User: The target is a DUF1801 domain-containing protein from Pseudomonadota, and the binder is a nanobody. Where do they meet?

Target sequence: MTAPGVDALLRSVADGKLRQDCYFLVKLMQNVVGEPARVCGDSVLGFGSRPGRAAGAEGDFRLGFAPRRNEITLYLGGGLEGLETIVARLGKYRAGKACLHLKGLDGINPTVLQQLLVEANARARAG

Starting nanobody: QVQLVESGGGLVQAGGSLRLSCAASGSSFSNLVMGWYRQAPGKQRDFLAVILLDGSTEYADSVKGRFTISRDNAKNTAYLQMNSLKVEDTAVYYCAALSLRGRIKRYWGQGTQVTVSS

Model: The site centers on a target helix carrying charged Lys17, Asp21 and Lys27, polar Gln20, and aromatic Tyr23 and Phe24, beside a stretch from Leu105 to Pro110 that is mostly loop. Numbering is sequential along each chain and follows no antibody scheme. Every structure here, and every gain, loss or tie, is computed rather than measured.

User: In the first round, would mutating the binder's serine 56 and isoleucine 104 to tryptophan hurt its grip?

Model: Yes, predicted binding weakens. Binder Ser56 only grazes target Lys27, but Ile104, in CDR3, rests against target Leu105, Ile108 and Pro110 and forms backbone hydrogen bonds with Gly107 and Ile108. Tryptophan may be too bulky there, though the variant has no reliable pose and neither mutation is tested alone.

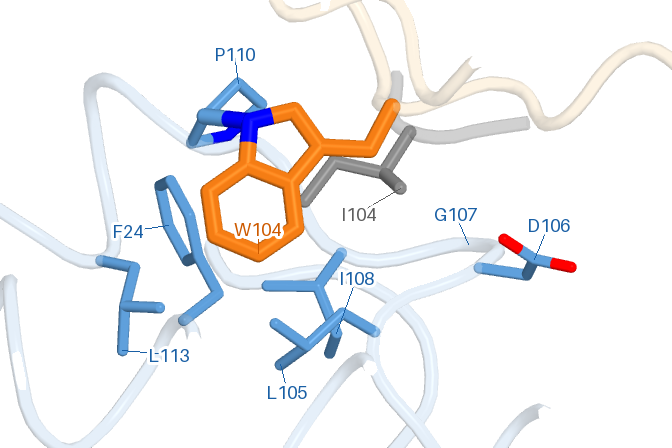
Isoleucine 104 to tryptophan near target Leu105, Ile108 and Pro110, with the old side chain gray, the new one orange and target residues blue. In every panel, a dashed line is a polar contact in that particular model; a bond that most other predictions lack is treated as absent in the text.

User: Does valine 33 to tryptophan, with isoleucine 104 to tryptophan, strengthen or weaken the complex?

Model: It weakens the modelled complex greatly, leaving no dependable pose. Binder Val33, in CDR1, lightly touches target Gln20 and Phe24. Both rounds share Trp104, so tryptophan seems harder to accommodate at 33 than at 56.

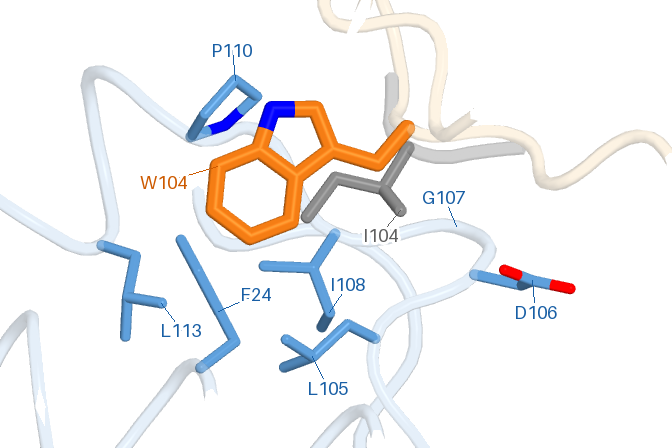
Isoleucine 104 to tryptophan among target Phe24, Leu105, Ile108 and Pro110.

User: Up, down, or flat: binding after leucine 98 to isoleucine?

Model: Sharply down, in the prediction. Binder Leu98 just brushes target Gln20, Asp21 and Asp106, yet the variant cannot be placed with confidence. Those faint contacts don't explain the loss; branching nearer the backbone might disturb CDR3's shape.

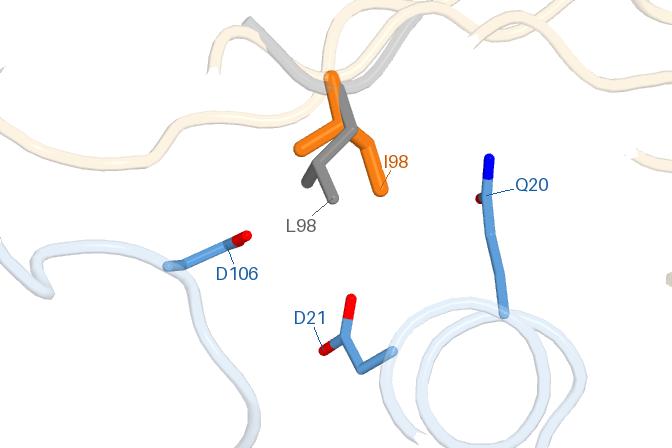
Leucine 98 to isoleucine, overlaid on the earlier pose, near target Gln20, Asp21 and Asp106.

User: How's binding affected by methionine 34 to alanine and glutamate 58 to isoleucine?

Model: Very negatively, as computed, with no clear pose. Binder Glu58 lies against target Tyr23, while Met34 hardly reaches target Gln20. Methionine here usually points into a nanobody's core, so either a loosened fold or a disturbed tyrosine contact could be responsible.

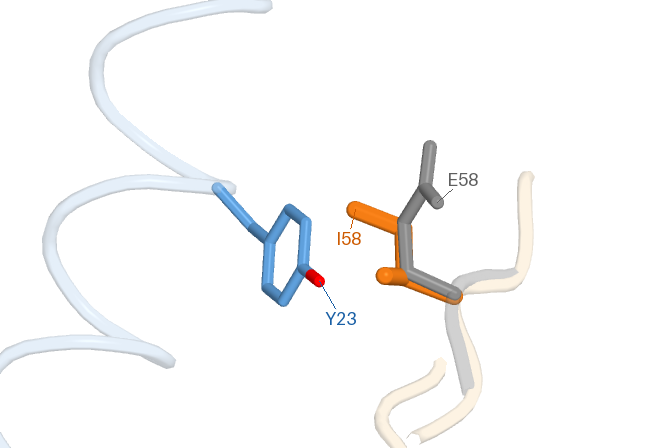
Glutamate 58 to isoleucine, overlaid on the earlier pose, beside target Tyr23.

User: Would arginine 103 to isoleucine hurt the binder's grip?

Model: No, it is predicted to improve it greatly. Binder Arg103 touches only target Gly107, whereas isoleucine also meets Ile108 and Asn109. A hydrophobic side chain probably settles against this loop better than a flexible, charged one. Elsewhere, binder Phe47 gains contact with target Gln20, and binder Arg106 loses its hydrogen bond to that residue. This replaces the starting nanobody as the best design so far.

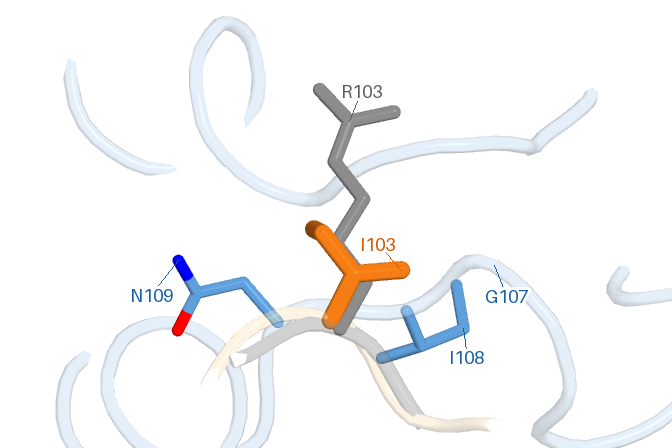
Arginine 103 to isoleucine beside target Gly107, Ile108 and Asn109.

User: Does leucine 52 to phenylalanine, with serine 99 to aspartate, strengthen or weaken the complex?

Model: It strengthens the predicted complex, and both mutations carry forward. In CDR2, Leu52 contacts only target Lys27, while phenylalanine also reaches Tyr23 and Phe24. Binder Ser56 gains a hydrogen bond to target Lys27 too. Position 99 makes no lasting contact either way, so aromatic packing is the likelier cause, though it isn't isolated.

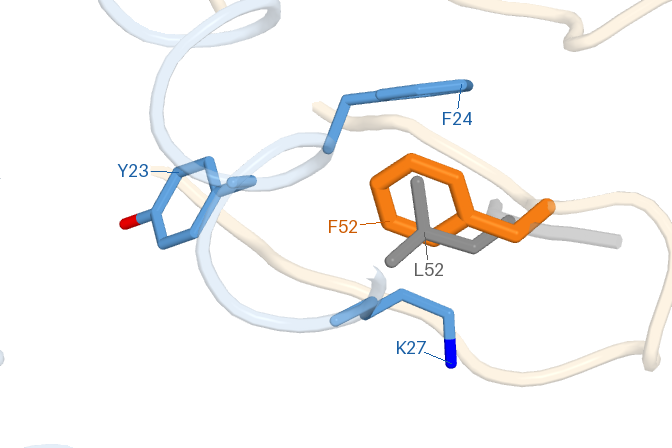
Leucine 52 to phenylalanine beside target Tyr23, Phe24 and Lys27.

User: Up, down, or flat: binding after valine 33 to tyrosine and serine 56 to valine?

Model: Far down, by prediction, with no trustworthy pose. Valine cannot make binder Ser56's side-chain hydrogen bond to target Lys27, and a large ring at 33 may again crowd target Gln20 and Phe24. Either could contribute.

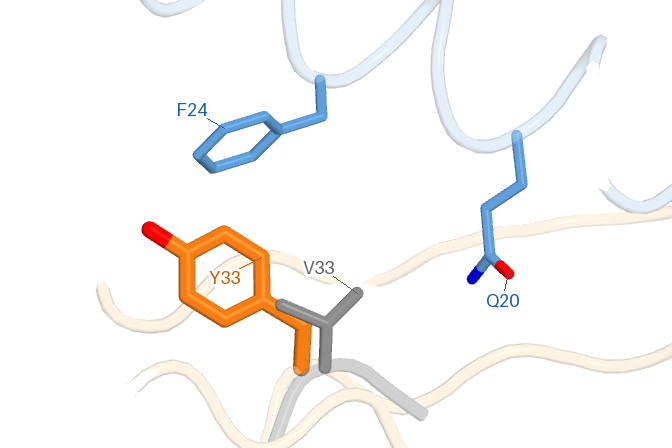
Valine 33 to tyrosine near target Gln20 and Phe24.

User: How's binding affected by phenylalanine 52 to proline, serine 56 to glycine and isoleucine 103 to proline?

Model: It is expected to suffer badly, and no convincing pose emerges. The mutations remove side chains that engage target Tyr23, Phe24, Lys27 and the Gly107 loop. Proline's rigidity and glycine's flexibility may also reshape the binder's loops.

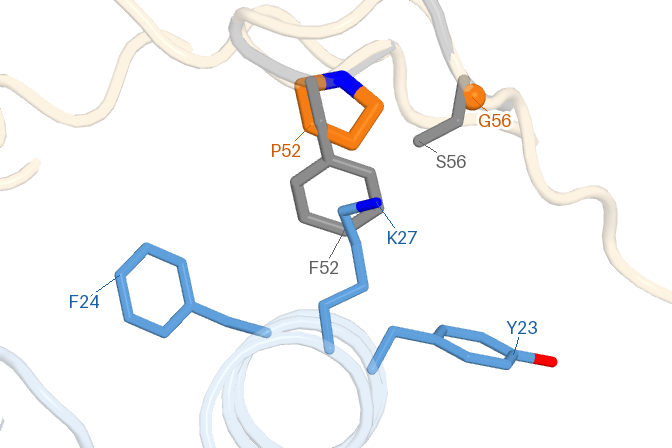
Phenylalanine 52 to proline and serine 56 to glycine, overlaid on the earlier pose, near target Tyr23, Phe24 and Lys27.

User: Would threonine 57 to alanine, arginine 101 to serine and isoleucine 103 to tyrosine hurt the grip?

Model: No, modelled binding improves, making this the best design so far. Binder Tyr103 keeps isoleucine's contacts with target Gly107, Ile108 and Asn109 and adds Gly91. Positions 57 and 101 have no stable contact before or after. The ring's longer reach plausibly helps, but the gain belongs to the three mutations together.

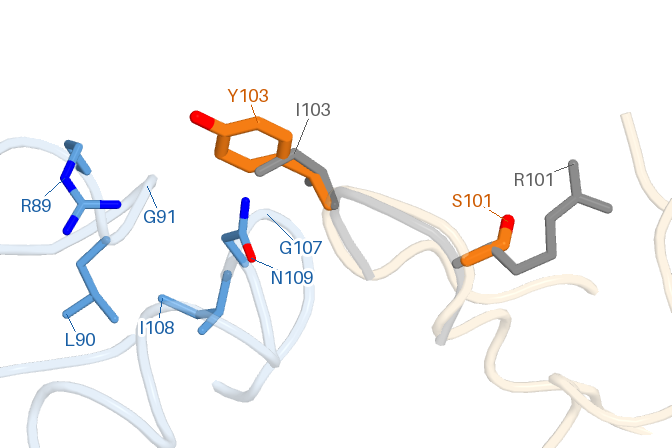
Isoleucine 103 to tyrosine and arginine 101 to serine, with target Gly91, Gly107, Ile108 and Asn109.

User: Does arginine 106 to proline strengthen or weaken the complex?

Model: It severely weakens predicted binding and leaves the pose uncertain. Binder Arg106 leans on target Lys17 and forms salt bridges with Asp21 and Asp106. Proline offers no polar replacement and constrains the backbone, which may matter more than losing the charge.

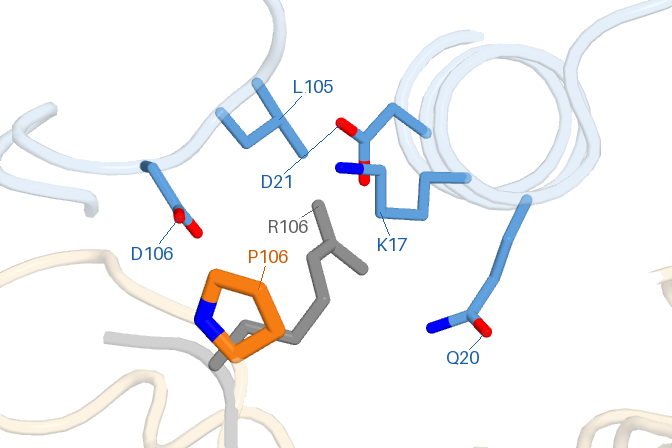
Arginine 106 to proline, overlaid on the earlier pose, near target Lys17, Asp21 and Asp106.

User: Up, down, or flat: binding after glycine 102 to isoleucine, tyrosine 103 to phenylalanine and isoleucine 104 to tyrosine?

Model: Steeply down, as modelled, without a reliable pose. Binder Gly102 skims target Ile108 and Pro110, while binder Tyr103 and Ile104 hold the target's Gly107 loop. Extra bulk at 102 or 104 could disrupt the backbone pairing there, though the three effects can't be separated.

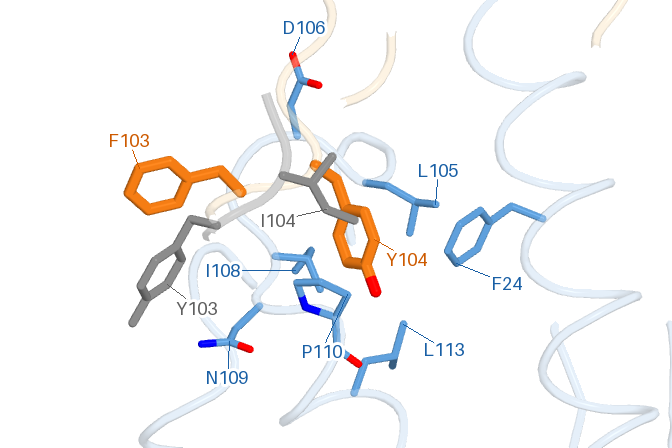
Isoleucine 104 to tyrosine and tyrosine 103 to phenylalanine, overlaid on the earlier pose, near target Leu105, Ile108, Asn109 and Pro110.

User: How's binding affected by arginine 106 to threonine?

Model: It isn't, really, in the prediction, so arginine stays. The salt bridges disappear, but threonine still touches target Lys17 and hydrogen-bonds to it and to target Asp106. Binder Tyr37 and Ile104 also gain packing against target Gln20 and Asp106, respectively. These contacts apparently make up for the charge.

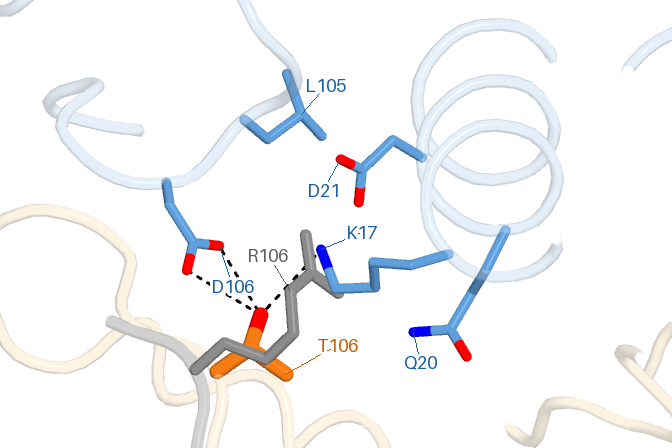
Arginine 106 to threonine beside target Lys17, Asp21 and Asp106.

User: Would leucine 98 to arginine hurt the grip?

Model: Yes, computed binding falls heavily, and the binder has no settled placement. Its Leu98 sits at the edge of contact with target Gln20, Asp21, Phe24 and Asp106. Despite the nearby acids, arginine fares poorly, as isoleucine does, suggesting that leucine's particular shape matters.

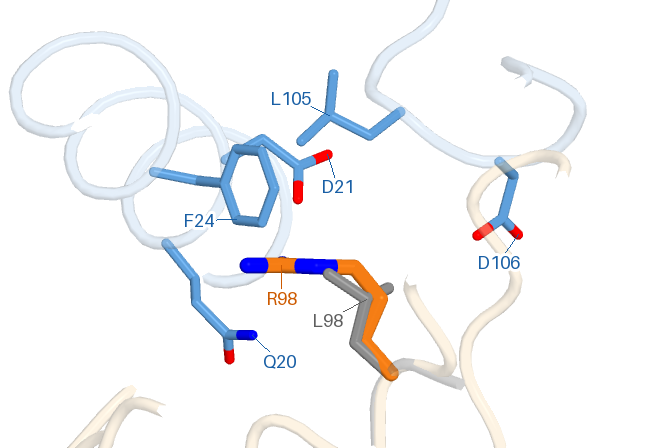
Leucine 98 to arginine, overlaid on the earlier pose, near target Gln20, Asp21, Phe24 and Asp106.

User: Does serine 56 to glutamine strengthen or weaken the complex?

Model: It is predicted to do neither, so serine stays. Glutamine preserves the hydrogen bond to target Lys27 and adds packing against it. Either polar side chain seems adequate for this lysine.

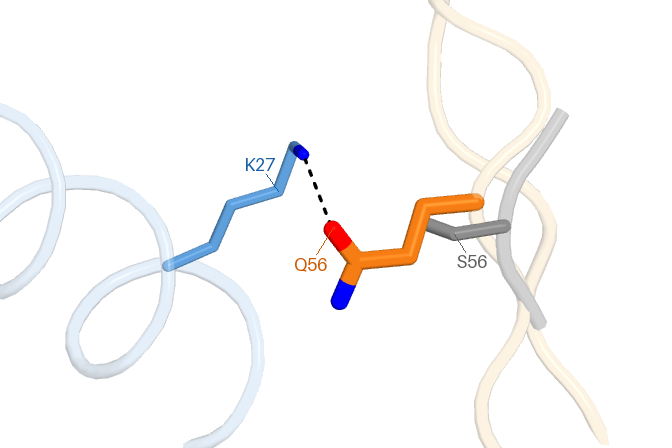
Serine 56 to glutamine beside target Lys27.

User: Up, down, or flat: binding after valine 33 to aspartate, phenylalanine 52 to tyrosine and glycine 102 to aspartate?

Model: Far down, as computed, with no credible pose. The aspartates would put charge near hydrophobic target residues, Phe24 for position 33 and Ile108 and Pro110 for 102, where shedding water may be costly. Tyrosine adds a hydroxyl where binder Phe52 meets the target helix. No single mutation can be blamed.

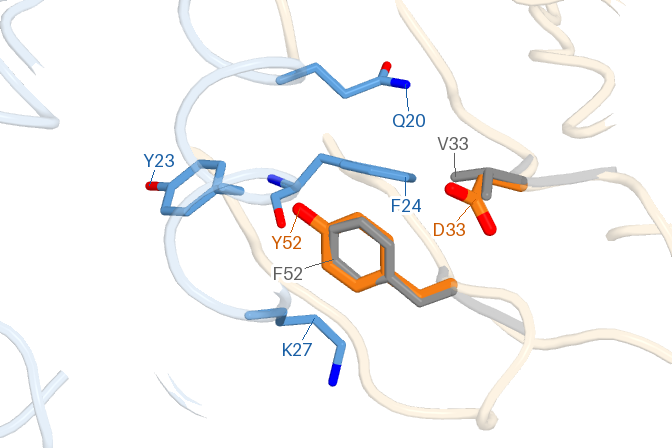
Phenylalanine 52 to tyrosine and valine 33 to aspartate, overlaid on the earlier pose, near target Gln20, Tyr23, Phe24 and Lys27.

User: How's binding affected by valine 50 to histidine and arginine 106 to histidine?

Model: Negatively, in the model. Binder Val50 sits against target Gln20, which His50 scarcely touches. Binder His106 contacts target Lys17, Asp21 and Asp106, trading the salt bridges for a hydrogen bond to Asp21. Framework Tyr37 loses contact with target Gly16 and Lys17, and its hydrogen bond to Gln20 gives way to packing. New hydrogen bonds from binder Gln44 and the Arg45 backbone to target Arg19 apparently don't compensate.

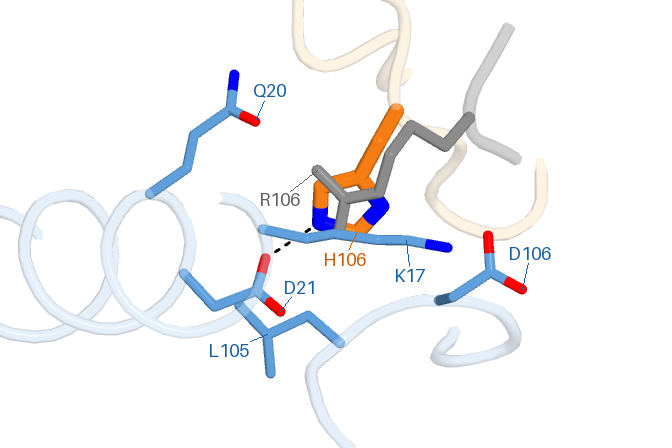
Arginine 106 to histidine beside target Lys17, Asp21 and Asp106.

User: Would valine 50 to alanine, phenylalanine 52 to valine and glutamate 58 to glycine hurt the grip?

Model: Yes, predicted binding weakens greatly. The original side chains cover target Gln20, Tyr23, Phe24 and Lys27, and their smaller replacements hold no steady contact. The pose shifts, and binder Tyr37, Ser56 and Tyr103 lose their links to target Lys17, Lys27 and Gly91, respectively. CDR2's packing probably helps position the whole nanobody.

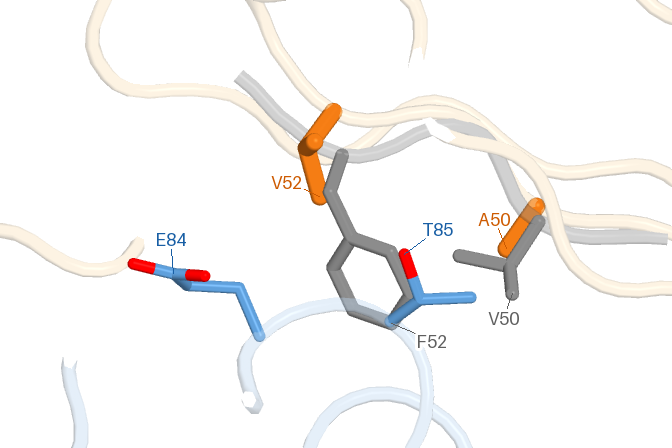
Phenylalanine 52 to valine and valine 50 to alanine, with the old binder overlaid on the new pose, near target Glu84 and Thr85.

User: Which design is best overall?

Model: The one from round nine, which has a confidently modelled interface and is predicted to bind far better than the start. It carries leucine 52 to phenylalanine, threonine 57 to alanine, serine 99 to aspartate, arginine 101 to serine and arginine 103 to tyrosine.

Final sequence: QVQLVESGGGLVQAGGSLRLSCAASGSSFSNLVMGWYRQAPGKQRDFLAVIFLDGSAEYADSVKGRFTISRDNAKNTAYLQMNSLKVEDTAVYYCAALDLSGYIKRYWGQGTQVTVSS

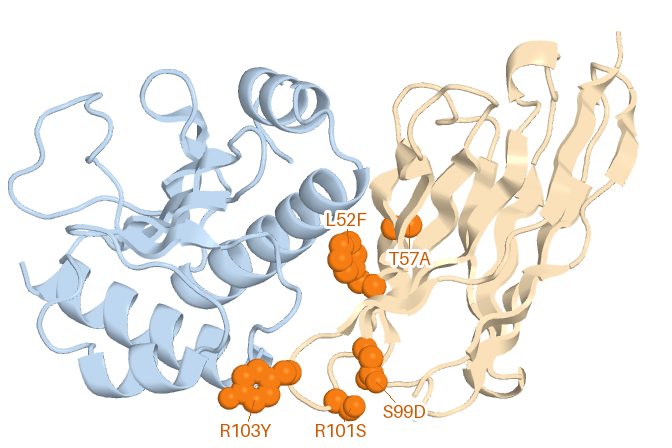
The whole final complex, with the target pale blue, the binder pale orange and side chains that differ from the start as orange spheres.

User: What does this target want from a binder?

Model: The predictions favor hydrophobic packing on two patches. On the target loop around Gly107, that means isoleucine or tyrosine at binder position 103, beside Ile104 and its backbone hydrogen bonds. On the helix around target Tyr23 and Phe24, it means phenylalanine at binder position 52, supported by Val50, Glu58 and Leu100.

Polar partners surround these patches. Binder Asp54 and a serine or glutamine at 56 engage target Lys27, while arginine or threonine at binder position 106 meets target Lys17 and Asp106. Framework Tyr37, Phe47, Asp61 and Trp108 also make contacts, though no mutation tests them.

The predictions disfavor replacing binder Leu98, putting proline at 106, or trimming 50, 52 and 58 together. Large aromatics at 33 or 104 also look best avoided, although that evidence comes only from combined mutations.